# An antibody Fv against NimR

The binder covered a patch of helices and connecting loops on the AraC/XylS-type helix-turn-helix domain of NimR, a transcriptional regulator from Escherichia coli. All structures and binding effects here came from computation, not measurement.

Target sequence: PKIRTMVEMMAKGPVEWGALGQWAGFFAMSERNLARLIVKETGLSFRQWRQQLQLIMALQGLVKGDTVQKVAHTLGYDSTTAFITMFKKGLGQTPGRYIAR

Starting Fv: VH: DVQLQESGPSLVKPSQTLSLTCSVTGDSDSGNARSWIRKFPGNRLEYMGYVFDDGSTDYNPSLKSRISITRDTSKNQYYLDLNSVTTEDTATYYCANGAGIYWGQGTLVTVSA VL: DIVLTQSPATLSVTPGNSVSLSCRASQSVSRALHWYQQKSHESPRLLIKYADTLESGIPSRFRGRGRGTRFRLSINSVETEDFGMYFCQQFWNFRITFGGGTKLEIK

Computed backbone of the complex, before any changes:
């Protein structure tokens, strides 16, 4: 249920993407216990899990026709370059190349 | 439902330790923190700290040198100790579940010589 | 610390009229914001949790909106039982902070 809550809130916009400590405060849990819960339920660290969600949401935005700039902004990146770096690392090519087809 | 009740002295002398107990009844608090919050004269609310189910704590930095929050899960109680109090610590003290979903009734503690 | 600024400090209203209370955060708190009512000699009463979710047992005339840095609490057709103090609280980290409050008073 906490994992679902995080996904639902993150899906609503860039202001919802938080660090582990912010989510820990949100759920009134220690960071250690929240980190353990995330590994137990997803098999991933918080950082890995969050990155996979960002990639899924980026793909959804690109498939919907949003610009790379809009997708980066929606995911809370301060720069399009930082988003492109994350996307390329996760999927092996830049967002621009991915959608240029 | 969760019910919380504060208990302890209503008068404490300056330089002493203020000690309060929160008794919790109702649903178990699995995974949730227990907190202390105080309201000063003039209606300013201040968050004091959490204690978590594993006994770890997180304190307001302004109180860090003076505060201790502990927990006894067998009694379903948790405690506030505030050392070296001054008249500026006069406030109504509340225990609360999590960030403040459920609050106790509050207990006024006056610090006076 | 994240500062929550509530405005106005005092709001005078005739019962039956509607009001809106503001809470502004110095940095984003996502949706990690609760609204409380506190009447004299009572503990705070949770009205709105997570910015926009009405707490069970709270009349539907209360409504919360906002996310990030700007939040509002609306009371449609204020009733005499609604007078008192209203506080916002953020918990987007363990550095929990409260707004200074808005006093809702008659006339």

The prefixes H: and L: mark the binder's heavy and light chains, and unprefixed residues belong to the target. Numbering is sequential along each chain.

Initially, L:Ala32, L:Tyr50, L:Phe91 and L:Trp92 surrounded the target's Phe26. The backbone of H:Ala33 hydrogen-bonded to that of Ala28, H:Asp53 bonded to Asn33, and L:Ser30 and L:Arg67 engaged Glu16.

## Around Phe26 and the Ala28 loop

In step 1, H:Y50F with H:F52Y reduced predicted binding. Both original CDR-H2 rings had rested against Ala28, with H:Phe52 also reaching Met29 and Ser30. The pair merely moved a hydroxyl between rings, yet the variant could not be placed reliably, leaving the cause unclear.

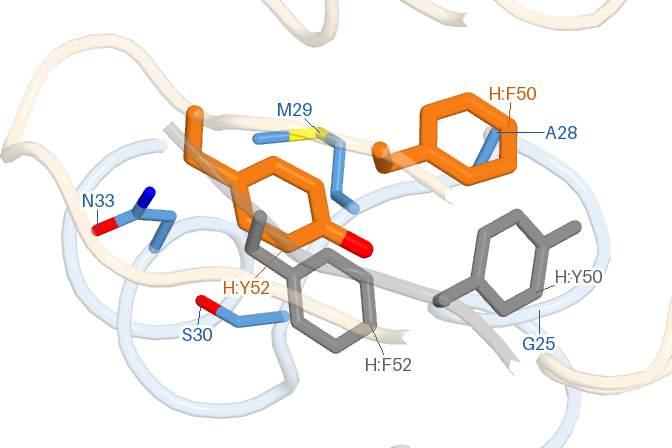
H:F52Y and H:Y50F near Ala28, Met29 and Ser30, with old side chains gray, new ones orange and target residues blue. The close-ups each come from a single predicted structure, whose polar contacts are dashed; the text follows the consensus of the predictions, so the two can differ.

Step 2, L:S28N with L:F91L, was predicted to be severely damaging. L:Ser28 in CDR-L1 had only grazed Val15, whereas L:Phe91 in CDR-L3 had lain against Phe26 and shared a backbone hydrogen bond with it. No dependable pose emerged to show which mutation mattered.

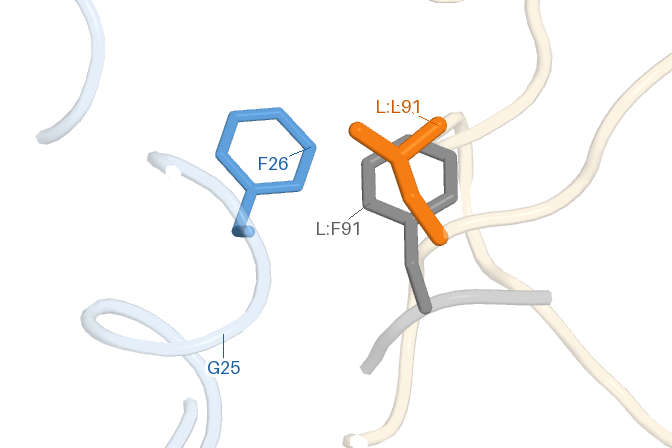
L:F91L beside Gly25 and Phe26.

Step 3 combined H:F52L and L:F91V, and the modelled interaction got much weaker. Smaller aliphatic groups replaced the rings beside Met29 and Phe26, perhaps removing too much nonpolar surface from this interface at once. The placement was uncertain, and the starting design remained the current lead.

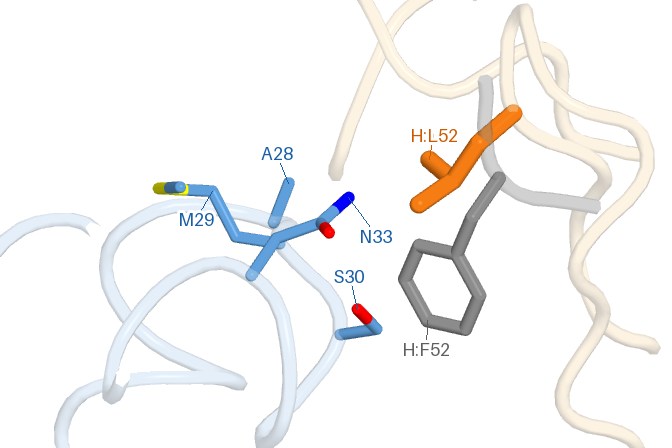
H:F52L laid onto the earlier pose, near Ala28, Met29 and Ser30.

## The light chain from Met9 to Phe26, and CDR-H1

Step 4 introduced L:R31L and L:I96R, which improved predicted binding. In CDR-L1, L:Arg31 had contacted Met9, while leucine met Met9, Lys12 and Trp17, a patch plausibly better suited to an uncharged side chain. In CDR-L3, L:Ile96 had lacked a stable contact, but arginine donated hydrogen bonds to the Gly25 and Phe26 backbone.

The pose shifted: H:Asn32 bonded to the Phe27 backbone, L:Tyr50 moved from Phe26 to Thr5 and Met9, H:Phe52 left Ser30, and L:Trp92 left Gly18. Both mutations entered the current lead.

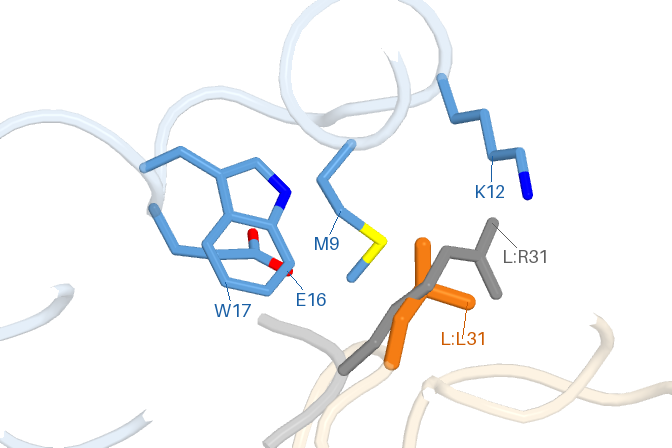
L:R31L among Met9, Lys12, Glu16 and Trp17.

In step 5, H:G31D with L:F91V left predicted binding essentially unchanged. H:Gly31 in CDR-H1 had skimmed the Ala28 loop, and aspartate found no lasting partner. Valine still touched Phe26, suggesting that a ring was dispensable here. L:Tyr50 regained Phe26 and L:Trp92 traded it for Trp17, while the H:Asn32 bond disappeared. Neither mutation was kept.

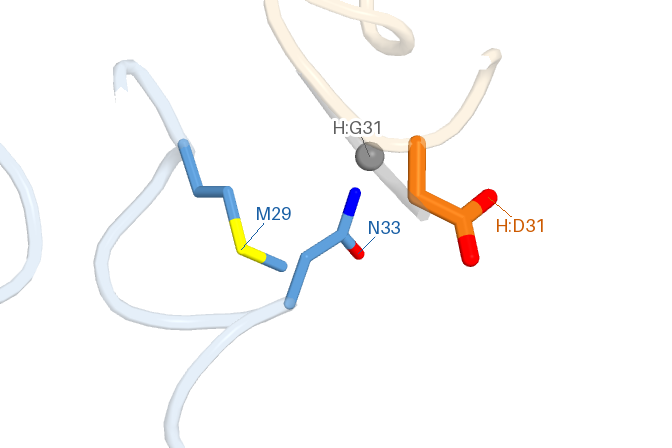
H:G31D near Met29 and Asn33.

With L:L31I and L:R96Q in step 6, predicted binding was far weaker. No convincing pose remained. Shorter, neutral glutamine may have missed the backbone that L:Arg96 reached, although isoleucine's different branching could also have disturbed the fit at Met9 and Trp17.

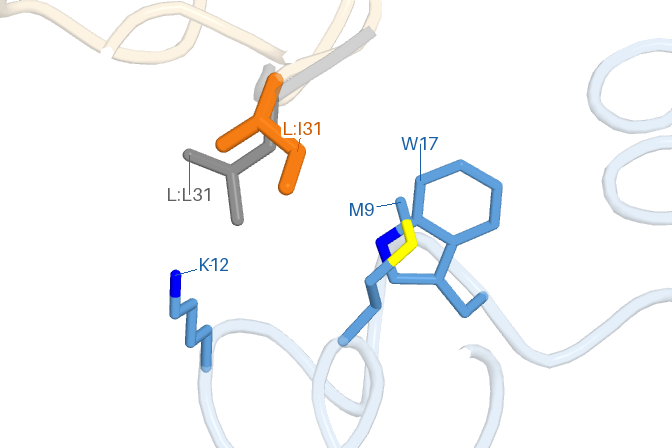
L:L31I beside Met9, Lys12 and Trp17.

Step 7 made H:G31S, H:N32D, L:T53I and L:R96I, sharply reducing predicted binding. H:Gly31 and L:Thr53 in CDR-L2 had been marginal, but H:Asn32 and L:Arg96 had bonded to the backbone from Gly25 to Phe27. Aspartate and isoleucine side chains cannot normally donate hydrogen bonds, which may explain why no clear complex formed.

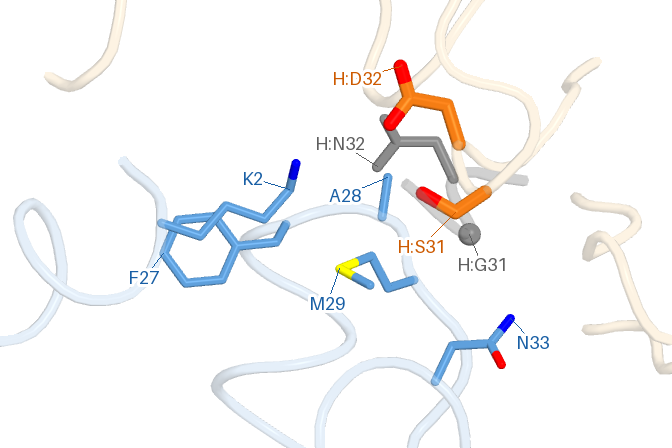
H:N32D and H:G31S near Lys2, Phe27, Ala28 and Met29.

The modelled interaction got weaker in step 8, with H:G31M and L:A32F. Methionine reached Met29 and Asn33, which glycine had only brushed, and phenylalanine in CDR-L1 added Met9 and Trp23 to alanine's Phe26 contact. H:Asp29 gained a salt bridge with Lys2, but the H:Asn32 bond and the L:Leu31 contact with Trp17 were lost. Step 5 had tolerated those same losses, so the contacts did not readily explain the decline.

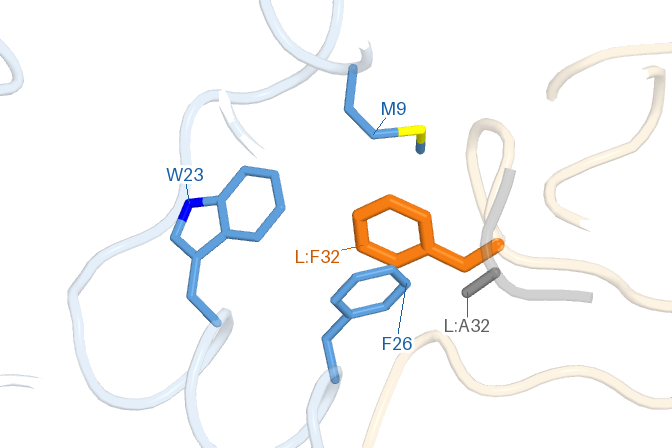
L:A32F among Met9, Trp23 and Phe26.

## CDR-L3 and the Gln22 helix

Step 9, L:F91E with L:W92Y, greatly reduced predicted binding. L:Trp92 had covered Glu16, Gln22 and Phe26, with a backbone hydrogen bond to Gln22. The variant had no trustworthy pose, but putting a carboxylate where L:Phe91 had met the nonpolar Phe26 was a plausible cost.

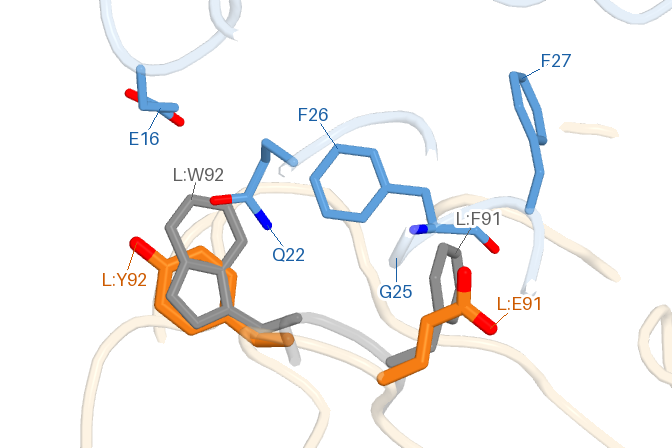
L:W92Y and L:F91E laid onto the earlier pose, near Glu16, Gln22 and Phe26.

H:F52V and L:R96Y followed in step 10 and were predicted to be highly damaging. Valine offered less surface than the ring that had touched Met29, and rigid tyrosine probably could not reproduce arginine's bonds to Gly25 and Phe26. The new contacts could not be established.

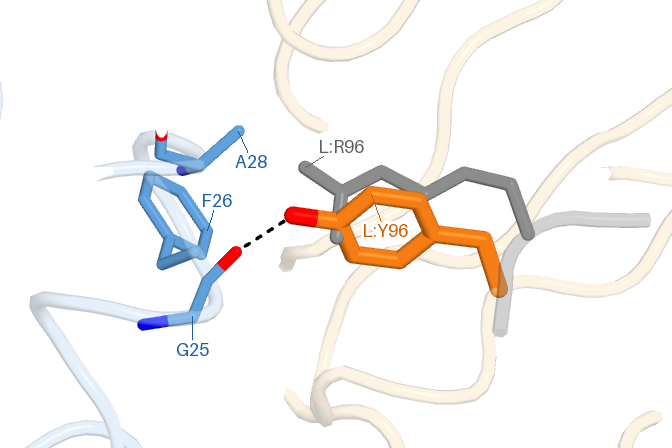
L:R96Y beside Gly25, Phe26 and Ala28.

## The flanks at Trp17 and Asn33

Step 11 brought H:G31A, H:D53F, L:L31R and L:Y50W, and predicted binding was much weaker. The set removed the carboxylate bonded to Asn33, returned a positive charge beside Lys12, and enlarged the CDR-L2 ring against Thr5 and Met9. Without a settled pose, none could be singled out.

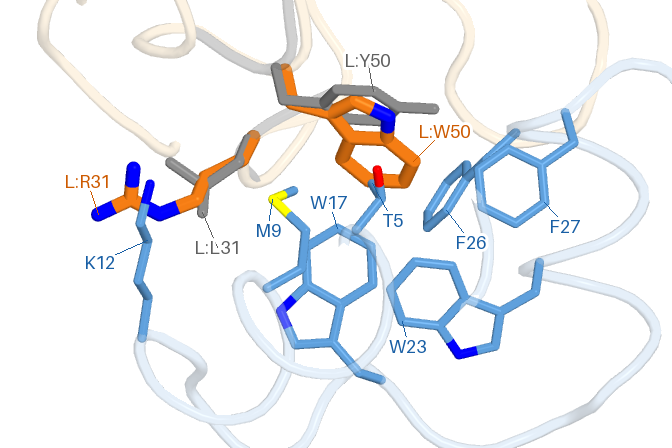
L:Y50W and L:L31R laid onto the earlier pose, near Thr5, Met9, Lys12 and Trp17.

In step 12, H:S30T, H:N32R, H:Y50W and L:S30Y made the modelled interaction far weaker. L:Ser30 had bonded to Glu16 and touched Trp17, H:Asn32 had bonded to Phe27, and the other positions were peripheral. Every replacement was larger, so crowding was possible, although no reliable structure confirmed it.

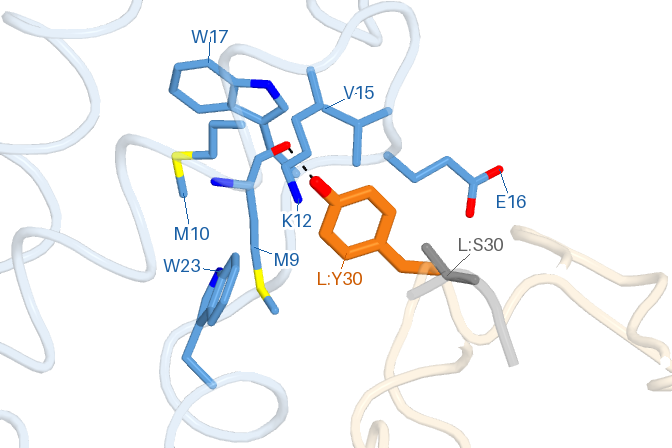
L:S30Y near Val15, Glu16 and Trp17.

Step 13, H:S30M with L:L31G, was predicted to be tolerated, with no real gain. H:Ser30 had brushed Lys2 and Met29, and methionine held no steady contact. Glycine retained only a trace of leucine's Met9 contact, and the H:Asn32 bond was among the other losses. Possibly in compensation, L:Ser30 bonded to Trp17 and the framework's L:Arg67 leaned on Lys12. The current lead stayed.

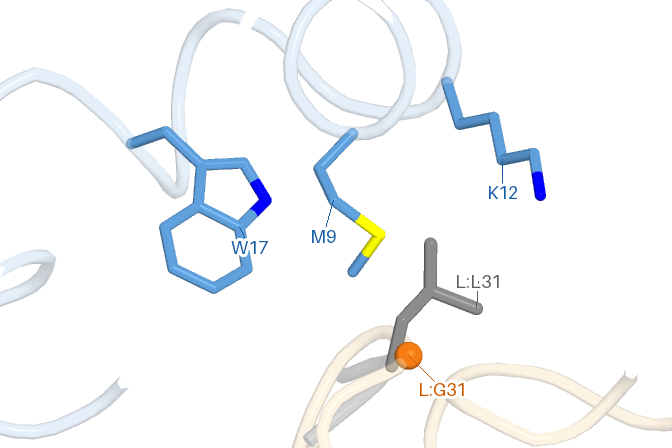
L:L31G beside Met9, Lys12 and Trp17.

## CDR-H3 and the loops around Phe26 and Phe27

Step 14 paired H:A99L with L:W92F, and predicted binding was reduced. Leucine in CDR-H3 settled against Phe27, which alanine had scarcely reached. L:Phe92 kept tryptophan's contacts with Glu16 and Gln22 but lost Phe26, which L:Tyr50 picked up. Similar exchanges had been tolerated earlier, so the reason remained uncertain.

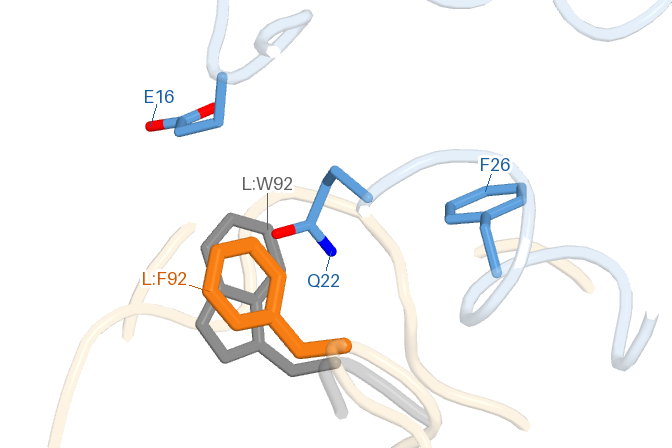
L:W92F near Glu16, Gln22 and Phe26.

H:F52L with H:A99E, in step 15, was predicted to be advantageous. Leucine preserved phenylalanine's Met29 contact, while glutamate lay along Phe27 and formed a salt bridge with Lys2. That charge pair, unavailable to alanine or leucine, offered a plausible explanation, though the mutations were not separated. Both joined the current lead.

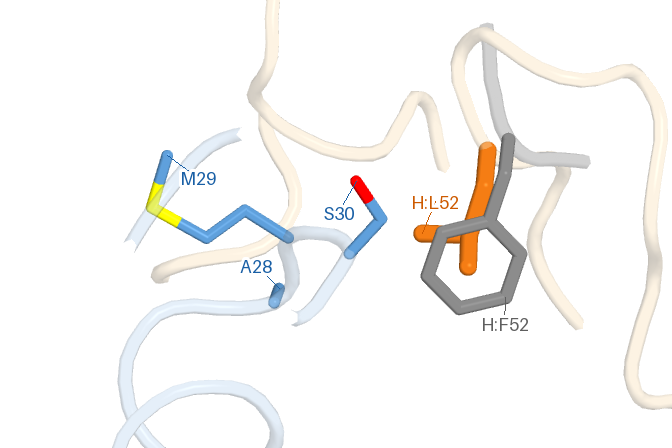
H:F52L beside Ala28, Met29 and Ser30.

After L:L31R and L:R96G in step 16, predicted binding was drastically weaker. Arginine replaced the leucine against Lys12 and Trp17, possibly introducing repulsion, and glycine deleted the side chain bonded to Gly25 and Phe26. The variant found no well-defined position on the target.

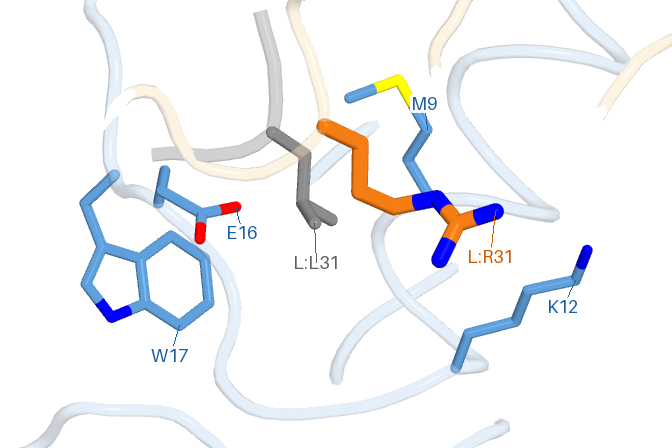
L:L31R near Met9, Lys12, Glu16 and Trp17.

Step 17 combined L:A32G, L:T53M, L:F91V and L:W92Y, and the modelled interaction got stronger. L:Met53 lay against Thr5 and Glu8, whereas threonine had only skirted Met9 and Lys12. L:Tyr92 retained tryptophan's contacts with Gln22 and Phe26 and added a hydrogen bond to Gln22. L:Gly32 and L:Val91 largely withdrew from Phe26, perhaps making room for the new bond from L:Tyr50 to its backbone. L:Leu31 exchanged Trp17 for Met9 and Glu16, and H:Leu52 lost Met29. All four mutations were kept, with their separate contributions unknown.

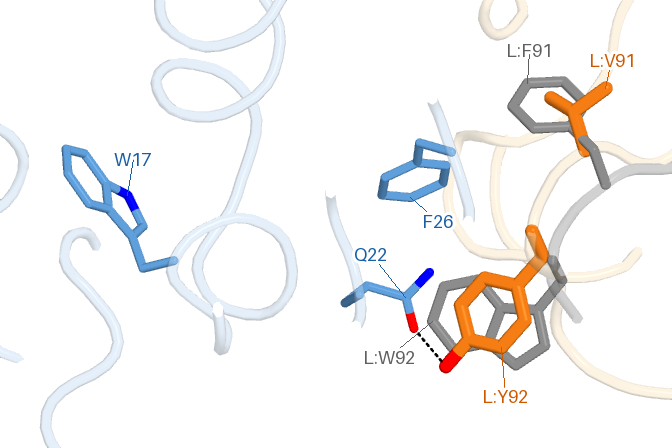
L:W92Y and L:F91V near Trp17, Gln22 and Phe26.

## The whole interface

The design from step 17 was the best overall. Its predicted binding was far stronger than at the start, and its interface was modelled with moderate confidence.

Final Fv: VH: DVQLQESGPSLVKPSQTLSLTCSVTGDSDSGNARSWIRKFPGNRLEYMGYVLDDGSTDYNPSLKSRISITRDTSKNQYYLDLNSVTTEDTATYYCANGEGIYWGQGTLVTVSA VL: DIVLTQSPATLSVTPGNSVSLSCRASQSVSLGLHWYQQKSHESPRLLIKYADMLESGIPSRFRGRGRGTRFRLSINSVETEDFGMYFCQQVYNFRRTFGGGTKLEIK

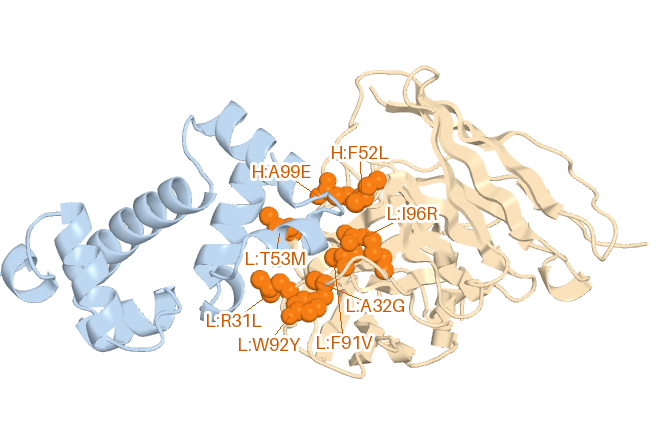
The final complex, with the target pale blue, the binder pale orange and side chains that differ from the start as orange spheres.

The predictions favored hydrogen bonds to the target backbone from Gly25 to Ala28, supplied by L:Arg96, L:Tyr50, H:Asn32 and the H:Ala33 backbone. Around these they favored complementary charges: H:Glu99 and H:Asp29 at Lys2, L:Asp52 at Lys12, and L:Arg67 at Glu16. Aliphatic L:Leu31 and L:Met53 suited the helix from Thr5 to Lys12, aromatic L:Tyr92 and L:Phe94 covered the stretch from Gln22 to Met29, and polar H:Asp53 and L:Ser30 held Asn33 and Glu16.

Because mutations always came in groups, the cautions were inferences. Every variant that replaced L:Arg96 had far weaker predicted binding, as did those placing a charge at L:91 or H:32, restoring arginine at L:31, or putting larger aromatics at L:30, L:50 or H:53. Small residues could be accommodated at L:32 and L:91, and overall the predictions favored well-placed hydrogen bonds and charge pairs over added bulk around Phe26.